# Fitting a minibinder to the aromatic and polar face of a DUF7683 protein

The site on this DUF7683 domain-containing protein from Kitasatospora posed a problem of mixed chemistry. Aromatic rings on its strands and loops lay among serines, charged side chains and exposed backbone. Covering a ring generally rewards a binder, whereas covering a polar group costs energy unless a new partner replaces the displaced water.

Target sequence: MIWVVLGFNRSDDELVVEWTLPPSFDEASAAELVGPWPDLIGSSFPLSDDQLPVIEELIGVKADGAQVSYFLEAQQGQHEVRSPRQST

Starting binder, 65 residues: SNFSQQEMRLLDSIQAIAPEGKDYYDRVMAAEEKAEKIAILQEFAEEFPDAEPLVDWLIDLLRAN

Predicted complex (target, then binder):
């Protein structure tokens, strides 16, 4: 399981940001940032202007909360990224 | 669907914060008109104040589109 921040242009809903958070950011970190909600995994949580600095400091990025809506969500740590077995 | 990626994510967050509000969530998902969705969401925020900041965000997105 990995945690990511997705950013969508507010004006046209285009996905323009995908930041993978370091492995040290876990479910406890997410609960501290967005709240200890019952279904934190499997949901996507918007990050307010007060919450974005936490991400900026964590991964050294600059957020533009005025033009981009950012969402914190968990993703499976595994996905199909070109398995060597599939290239027969 | 009838919702943008931002709108769907906000709906998912709202359901996670206020699971007892499933009837409102189902009514919003079934509504075809933007104004109807907004009216249902306004009732939702009145009954579930903890969800109000997210519901207001979603209403703002719906009004902008």
């Amino acid at each position: 399981m990995i945690w990511v921040v997705l950013g969508f242009n507010r004006s046209d809903d285009e996905l323009v940001v995908e930041w993978t958070l370091p492995p040290s950011f876990d479910e406890a970190s997410a609960a501290e940032l967005v709240g200890p909600w019952p279904d934190l995994i499997g949901s996507s949580f918007p990050l307010s202007d007060d919450q974005l600095p936490v991400i900026e400091e964590l991964i050294g990025v600059k957020a533009d909360g005025a033009q981009v809506s950012y969402f914190l969500e968990a993703q499976q740590g595994q996905h199909e990224v070109r398995s060597p077995r599939q290239s027969t | 669907s009838n919702f943008s990626q931002q709108e769907m994510r906000l709906l998912d967050s709202i359901q996670a914060i206020a699971p007892e509000g499933k009837d409102y969530y189902d009514r919003v998902m079934a509504a075809e008109e933007k104004a109807e969705k907004i009216a249902i969401l306004q009732e939702f925020a009145e009954e579930f104040p903890d969800a109000e900041p997210l519901v207001d965000w979603l209403i703002d997105l719906l009004r902008a589109n």

All structures and binding effects described here came from computational prediction, and none was measured.

In the starting model, binder helix 1 ran from target F8, D13 and F71 toward target F45 and W37, while helix 4 rested against target P46 and L47. Each variant was compared with its parent, the best design up to that point. Mutations always refer to the binder.

## Helix 1 beside the target's W37 loop

I17M, on helix 1, was about level with the parent by the score and was not kept. Methionine lay against target W37 just as isoleucine had. Elsewhere, packing with target S69 passed from binder Q6 to binder W57. Exchanging a branched hydrophobic side chain for a flexible one brought position 17 no new partner.

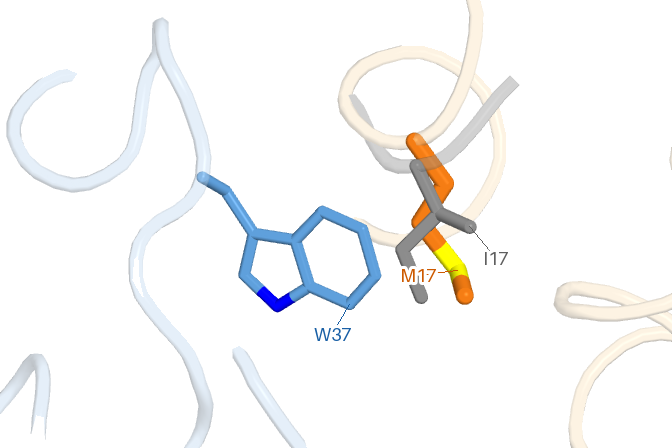
I17M beside target W37, with the old side chain in gray, the new one in orange and the target residue in blue. These views use one predicted model apiece and draw its polar contacts as dashes; the description keeps to bonds found in a majority of the models.

I17N was strongly favored by the calculation and became the parent. Where isoleucine had touched only target W37, asparagine also met target P38, D39 and F45, and it formed hydrogen bonds to the D39 backbone and to target S43. Binder A16 gained contact with target D39 and binder L54 with target W37, although binder S13 left target F45. An amide can both donate and accept hydrogen bonds, so asparagine probably satisfied polar groups in this loop that neither hydrophobic residue could.

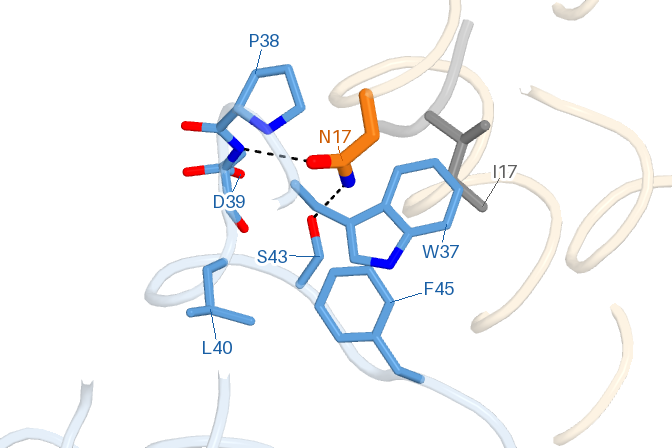
I17N among target W37, P38, D39, S43 and F45.

N17D together with L54Q, on helix 4, was far inferior by the score. No reliable bound arrangement emerged, so the new contacts were unknown. Aspartate would remove the amide's donor group and bring negative charge near target D39. Glutamine would put a polar group where leucine had covered target W37, F45 and P46. Either mutation could have been responsible, and neither was kept.

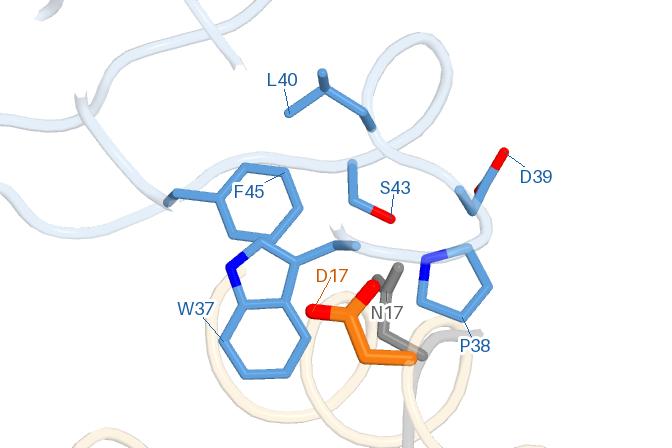
N17D laid onto the parent's pose, near target W37, P38, D39, S43 and F45.

## Helix 1 across the target's strands and loops

The calculation disfavored Q6R, near the start of helix 1. Glutamine had lain against target F8 and F71 while hydrogen bonding to target D13, S69 and the N9 backbone. Arginine kept the aromatic contacts, formed a salt bridge with D13 and bonded to the backbone of target R10, but it also approached R10's positive charge. That repulsion may have offset the salt bridge. Binder N17 and L54 also lost contact with target F45 and P46, respectively.

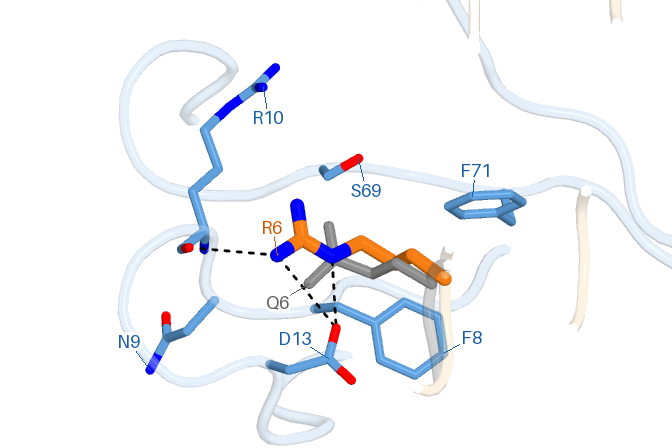
Q6R beside target F8, N9, R10, D13, S69 and F71.

R9I, one turn along the helix, was heavily disfavored by the calculation. The parent's arginine had stretched over target F8, S44 and F71 to form a salt bridge with target E73. The variant could not be placed on the target with confidence. Isoleucine is short, branched and uncharged, so it presumably lacked the reach and the charge that this position used.

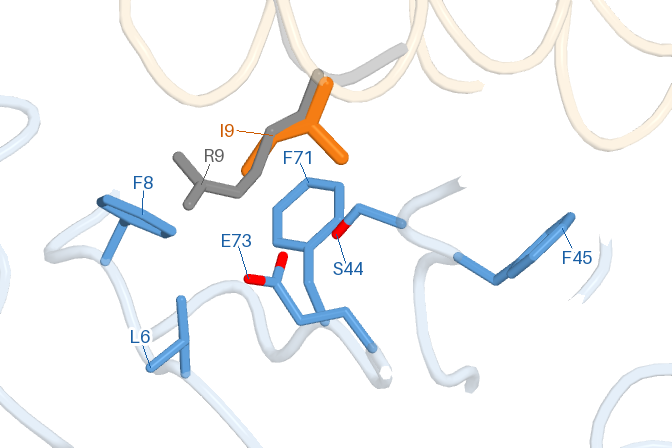
R9I superimposed on the parent's pose, with target F8, S44, F71 and E73.

Q6N was inferior to the parent by the score. The shorter amide retained a hydrogen bond to target D13 and contact with target F71, but no longer reached target F8, N9 or S69. Nearby, binder S4 lost contact with D13, and binder Q5 lost both its F8 contact and its bond to the D13 backbone. The cost may have reflected this wider loosening at the start of the helix.

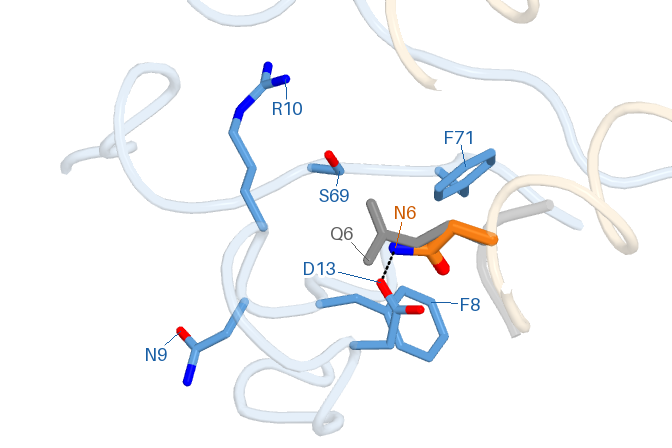
Q6N near target F8, N9, D13, S69 and F71.

By the score, N17Q was far inferior. Glutamine preserved the hydrogen bonds to target S43 and the D39 backbone, but contact with target P38 disappeared, as did that between binder A16 and target D39. The extra methylene probably spoiled the close fit against the loop, even though the same bonding partners remained.

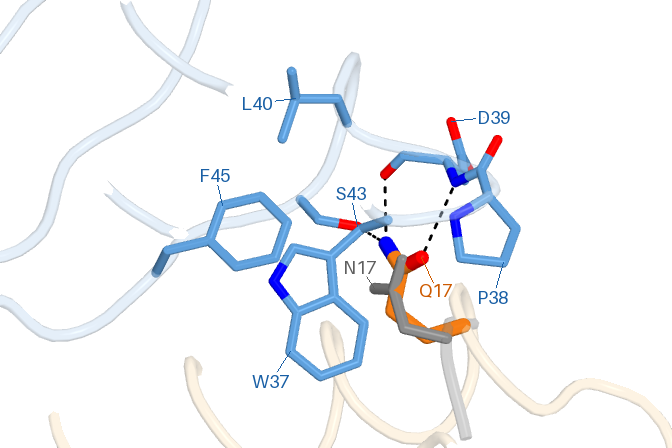
N17Q against target W37, P38, D39, S43 and F45.

The pair Q6Y and N17A was strongly disfavored by the calculation, which gave no trustworthy model of the complex. Alanine could not supply asparagine's side-chain hydrogen bonds to target D39 and S43, and tyrosine might have crowded the space that glutamine occupied beside target F8 and F71. The two effects could not be separated.

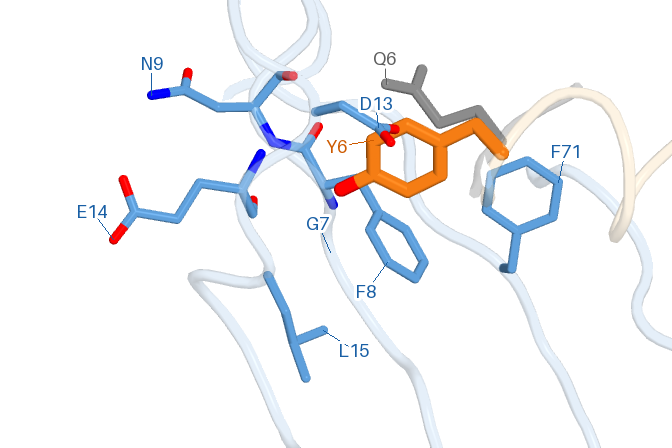
Q6Y overlaid on the parent's pose, near target F8, N9, D13, L15 and F71.

R9K was neither favored nor disfavored by the calculation, and arginine stayed. Lysine reproduced the contacts with target F8, S44 and F71 and the salt bridge to target E73. Set beside R9I, this suggested that the position needed a long aliphatic stem ending in a positive charge, which either basic residue could provide.

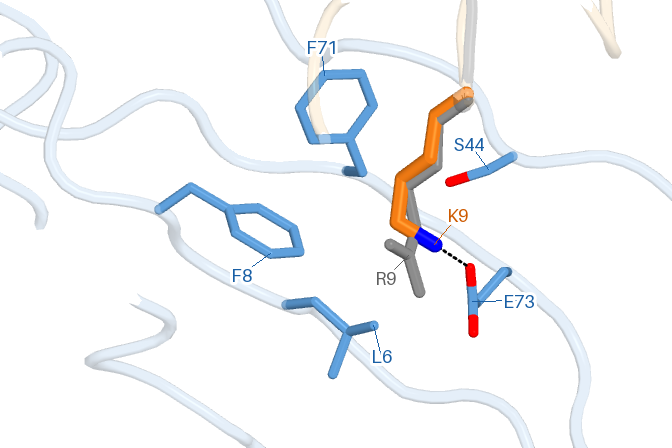
R9K with target F8, S44, F71 and E73.

## Helix 4 against the target's loops

A51V, on helix 4, was superior by the score and joined I17N in the parent. Alanine had made no consistent contact with the target, and valine only grazed target W37, while binder N17 lost its contact with target F45. These contacts did not explain the gain. The larger side chain may have improved packing within the binder, but that remained conjecture.

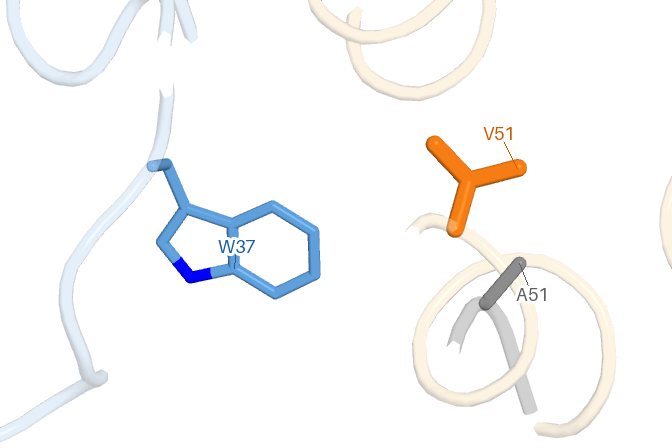
A51V near target W37.

The calculation strongly disfavored W57M, farther along helix 4. Tryptophan had spread across target P46, L47 and S48, whereas methionine reached only P46. A flat aromatic ring often sits well against proline, and a flexible chain may have been a poor substitute in this parent. One substitution, however, could not establish that the ring was indispensable.

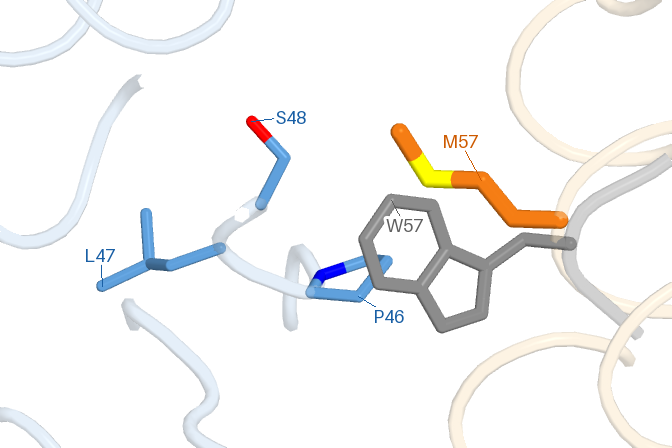
W57M beside target P46, L47 and S48.

## Both helices and the edges of the site

Q6A combined with D50G was favored by the calculation, and both mutations were carried forward. Alanine at position 6 touched only target F71, giving up glutamine's packing on target F8 and S69 and its hydrogen bonds to target D13 and S69. Binder S4 also lost contact with D13. On helix 4, position 50 merely brushed target W37 before and after.

The contacts offered no explanation for the improvement. Alanine suits a helix, and removing aspartate might have eased repulsion from the loop bearing target D39, but neither mutation was tested alone. The variant did show that glutamine's hydrogen bonds were dispensable in this combination.

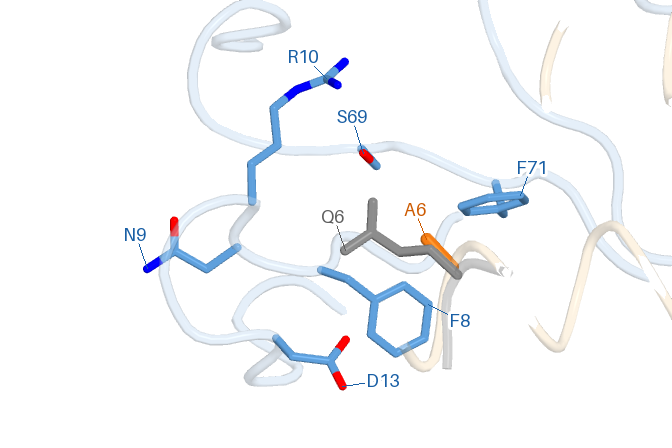
Q6A alongside target F8, D13, S69 and F71.

N17Q with W57A was far inferior to this new parent by the score. Glutamine again kept both loop hydrogen bonds but stopped packing against target P38 and D39, and alanine retained only target P46 of tryptophan's three partners. Binder A16 lost target D39 and binder L54 lost target F45, although binder S13 gained target S43. Both helices had shed contacts, so this variant alone could not apportion the cost.

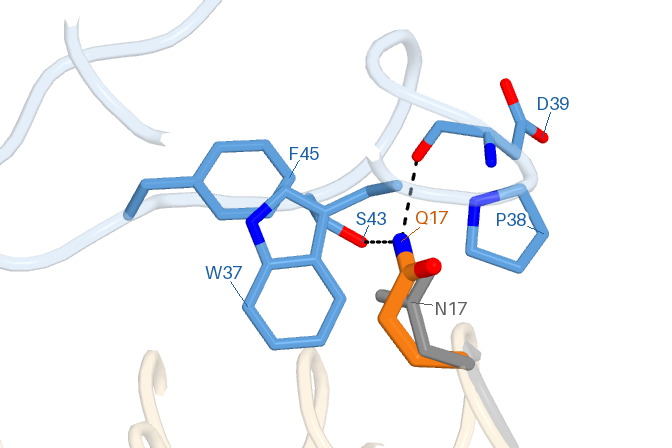
N17Q, from the variant also carrying W57A, with target W37, P38, D39 and S43.

A16R, on helix 1, left the score essentially unchanged and was not adopted. Alanine had simply rested on target D39. Arginine added a salt bridge to it, along with packing and a hydrogen bond to the backbone of target G42. These gains were plausibly canceled by the cost of stripping water from charged groups and immobilizing a long side chain.

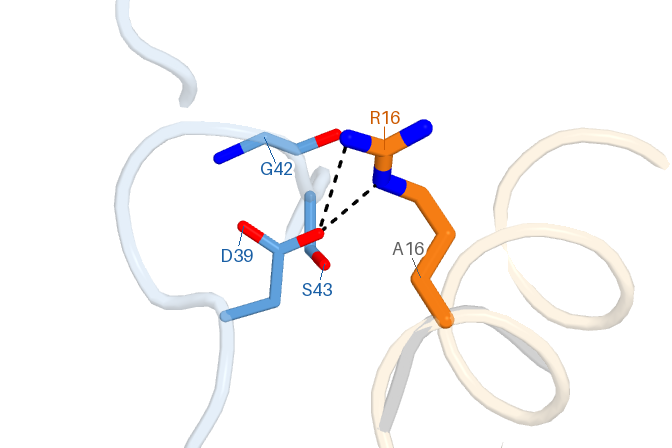
A16R next to target D39, G42 and S43.

Together, A16T and L61E were heavily disfavored by the calculation, and the binder's placement became uncertain. In the parent, A16 had touched target D39, and L61 on helix 4 had made glancing contact with target R10 and S69. Glutamate might have seemed a natural partner for R10, but losing leucine could have disturbed the binder's own packing, and branched threonine suits a helix less well than alanine. Which mattered more was unresolved.

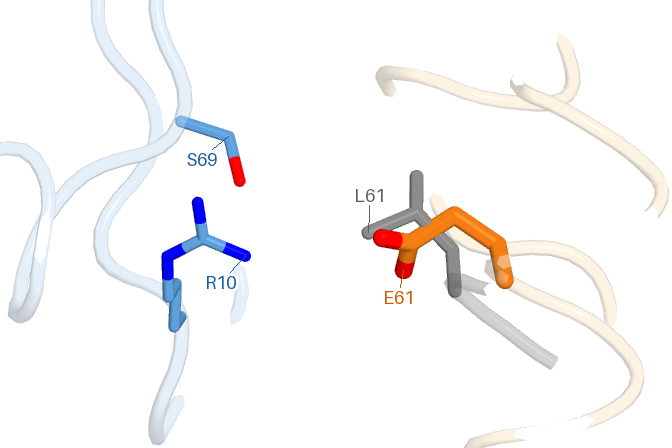
L61E near target R10 and S69.

Q5R paired with N17Q, both on helix 1, was inferior by the score. Arginine kept the contacts with target F8 and D13 and the hydrogen bond made by its own backbone, but lost glutamine's bond to the D13 backbone. At position 17, both hydrogen bonds survived, while contact with target P38 gave way to contact with target F45.

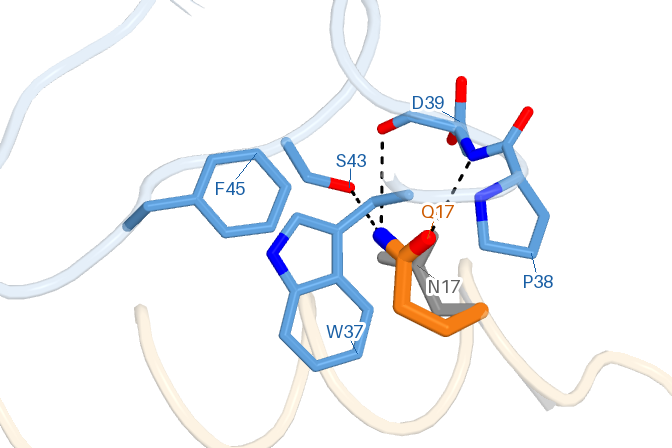
N17Q, from the variant also carrying Q5R, with target W37, P38, D39, S43 and F45.

N17Q alone, now in the parent carrying Q6A, D50G and A51V, was disfavored by the calculation, though less severely than in the earlier parent. It again traded target P38 for F45 while keeping its hydrogen bonds. This mutation was therefore enough to account for a setback like that of the Q5R pair, whereas the larger one with W57A suggested an added cost from removing tryptophan. Every variant with glutamine at position 17 had lost the P38 contact.

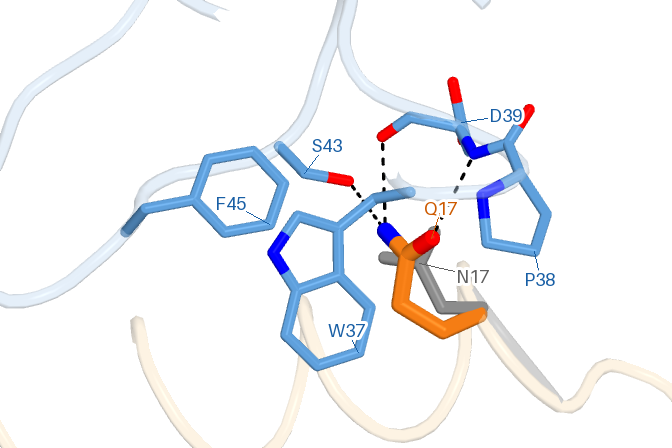
N17Q as a single mutation beside target W37, P38, D39, S43 and F45.

S13T on helix 1, combined with W57A, was roughly equal to the parent by the score and was not kept. Threonine preserved serine's hydrogen bond to the backbone of target S44 and added packing on target S43, S44 and F45. Alanine at position 57 scarcely reached target P46 and missed L47 and S48, while binder R9 and L10 lost target S44 and F71, respectively. Threonine's extra methyl group may have compensated for the missing ring, although S13T was never tested alone.

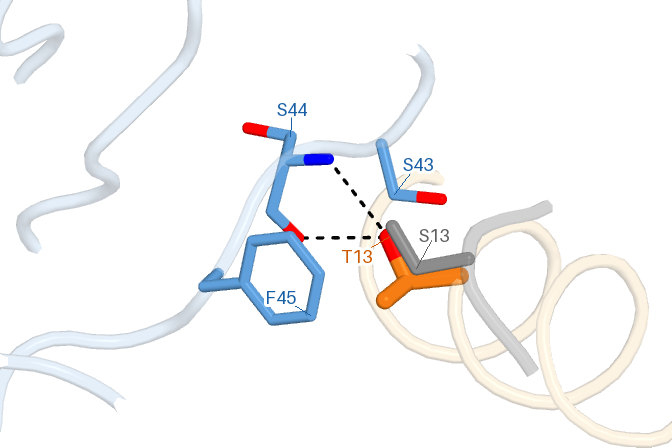
S13T against target S43, S44 and F45.

## The interface as a whole

The best design carried Q6A, I17N, D50G and A51V. It was far superior to the start by the score, and its interface was predicted with confidence.

Final sequence: SNFSQAEMRLLDSIQANAPEGKDYYDRVMAAEEKAEKIAILQEFAEEFPGVEPLVDWLIDLLRAN

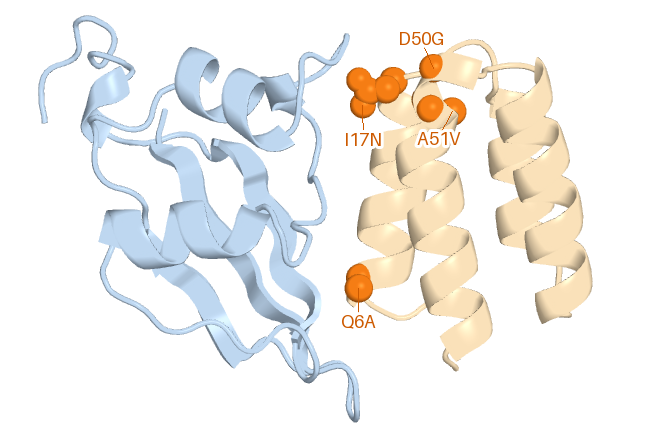
The final complex, with the target in pale blue, the binder in pale orange and the side chains that differ from the start as orange spheres.

The predictions most clearly favored a compact, neutral amide at binder position 17, where asparagine fitted against target W37, P38 and D39 and bonded to target S43 and the D39 backbone. Isoleucine, methionine and the longer glutamine all fared worse. At position 9 they favored a long, positive side chain, arginine or lysine, able to cross target F8 and reach target E73.

Nonpolar contacts carried much of the remaining modelled interface: binder L10 on target P46 and F71, binder P53 on target W37, binder L54 on target W37, F45 and P46, and binder W57 on target P46 through S48. Tryptophan was the safest choice at 57, since its removal was tolerated only alongside S13T. Binder Q5 and S13 supplied hydrogen bonds to the target backbone at D13 and S44. Valine was preferred to alanine at 51, and alanine at 6 with glycine at 50 was favored as a pair.

For predicted binding, the single substitutions to avoid were glutamine at 17, isoleucine at 9, methionine at 57, and arginine or asparagine at 6. The pairs N17D with L54Q, Q6Y with N17A, and A16T with L61E were also strongly disfavored. New salt bridges to target D13 or D39 brought no advantage. Overall, the predictions favored a binder that covered the target's rings, paired a positive charge with target E73 and met the polar loop with an amide of closely matched length.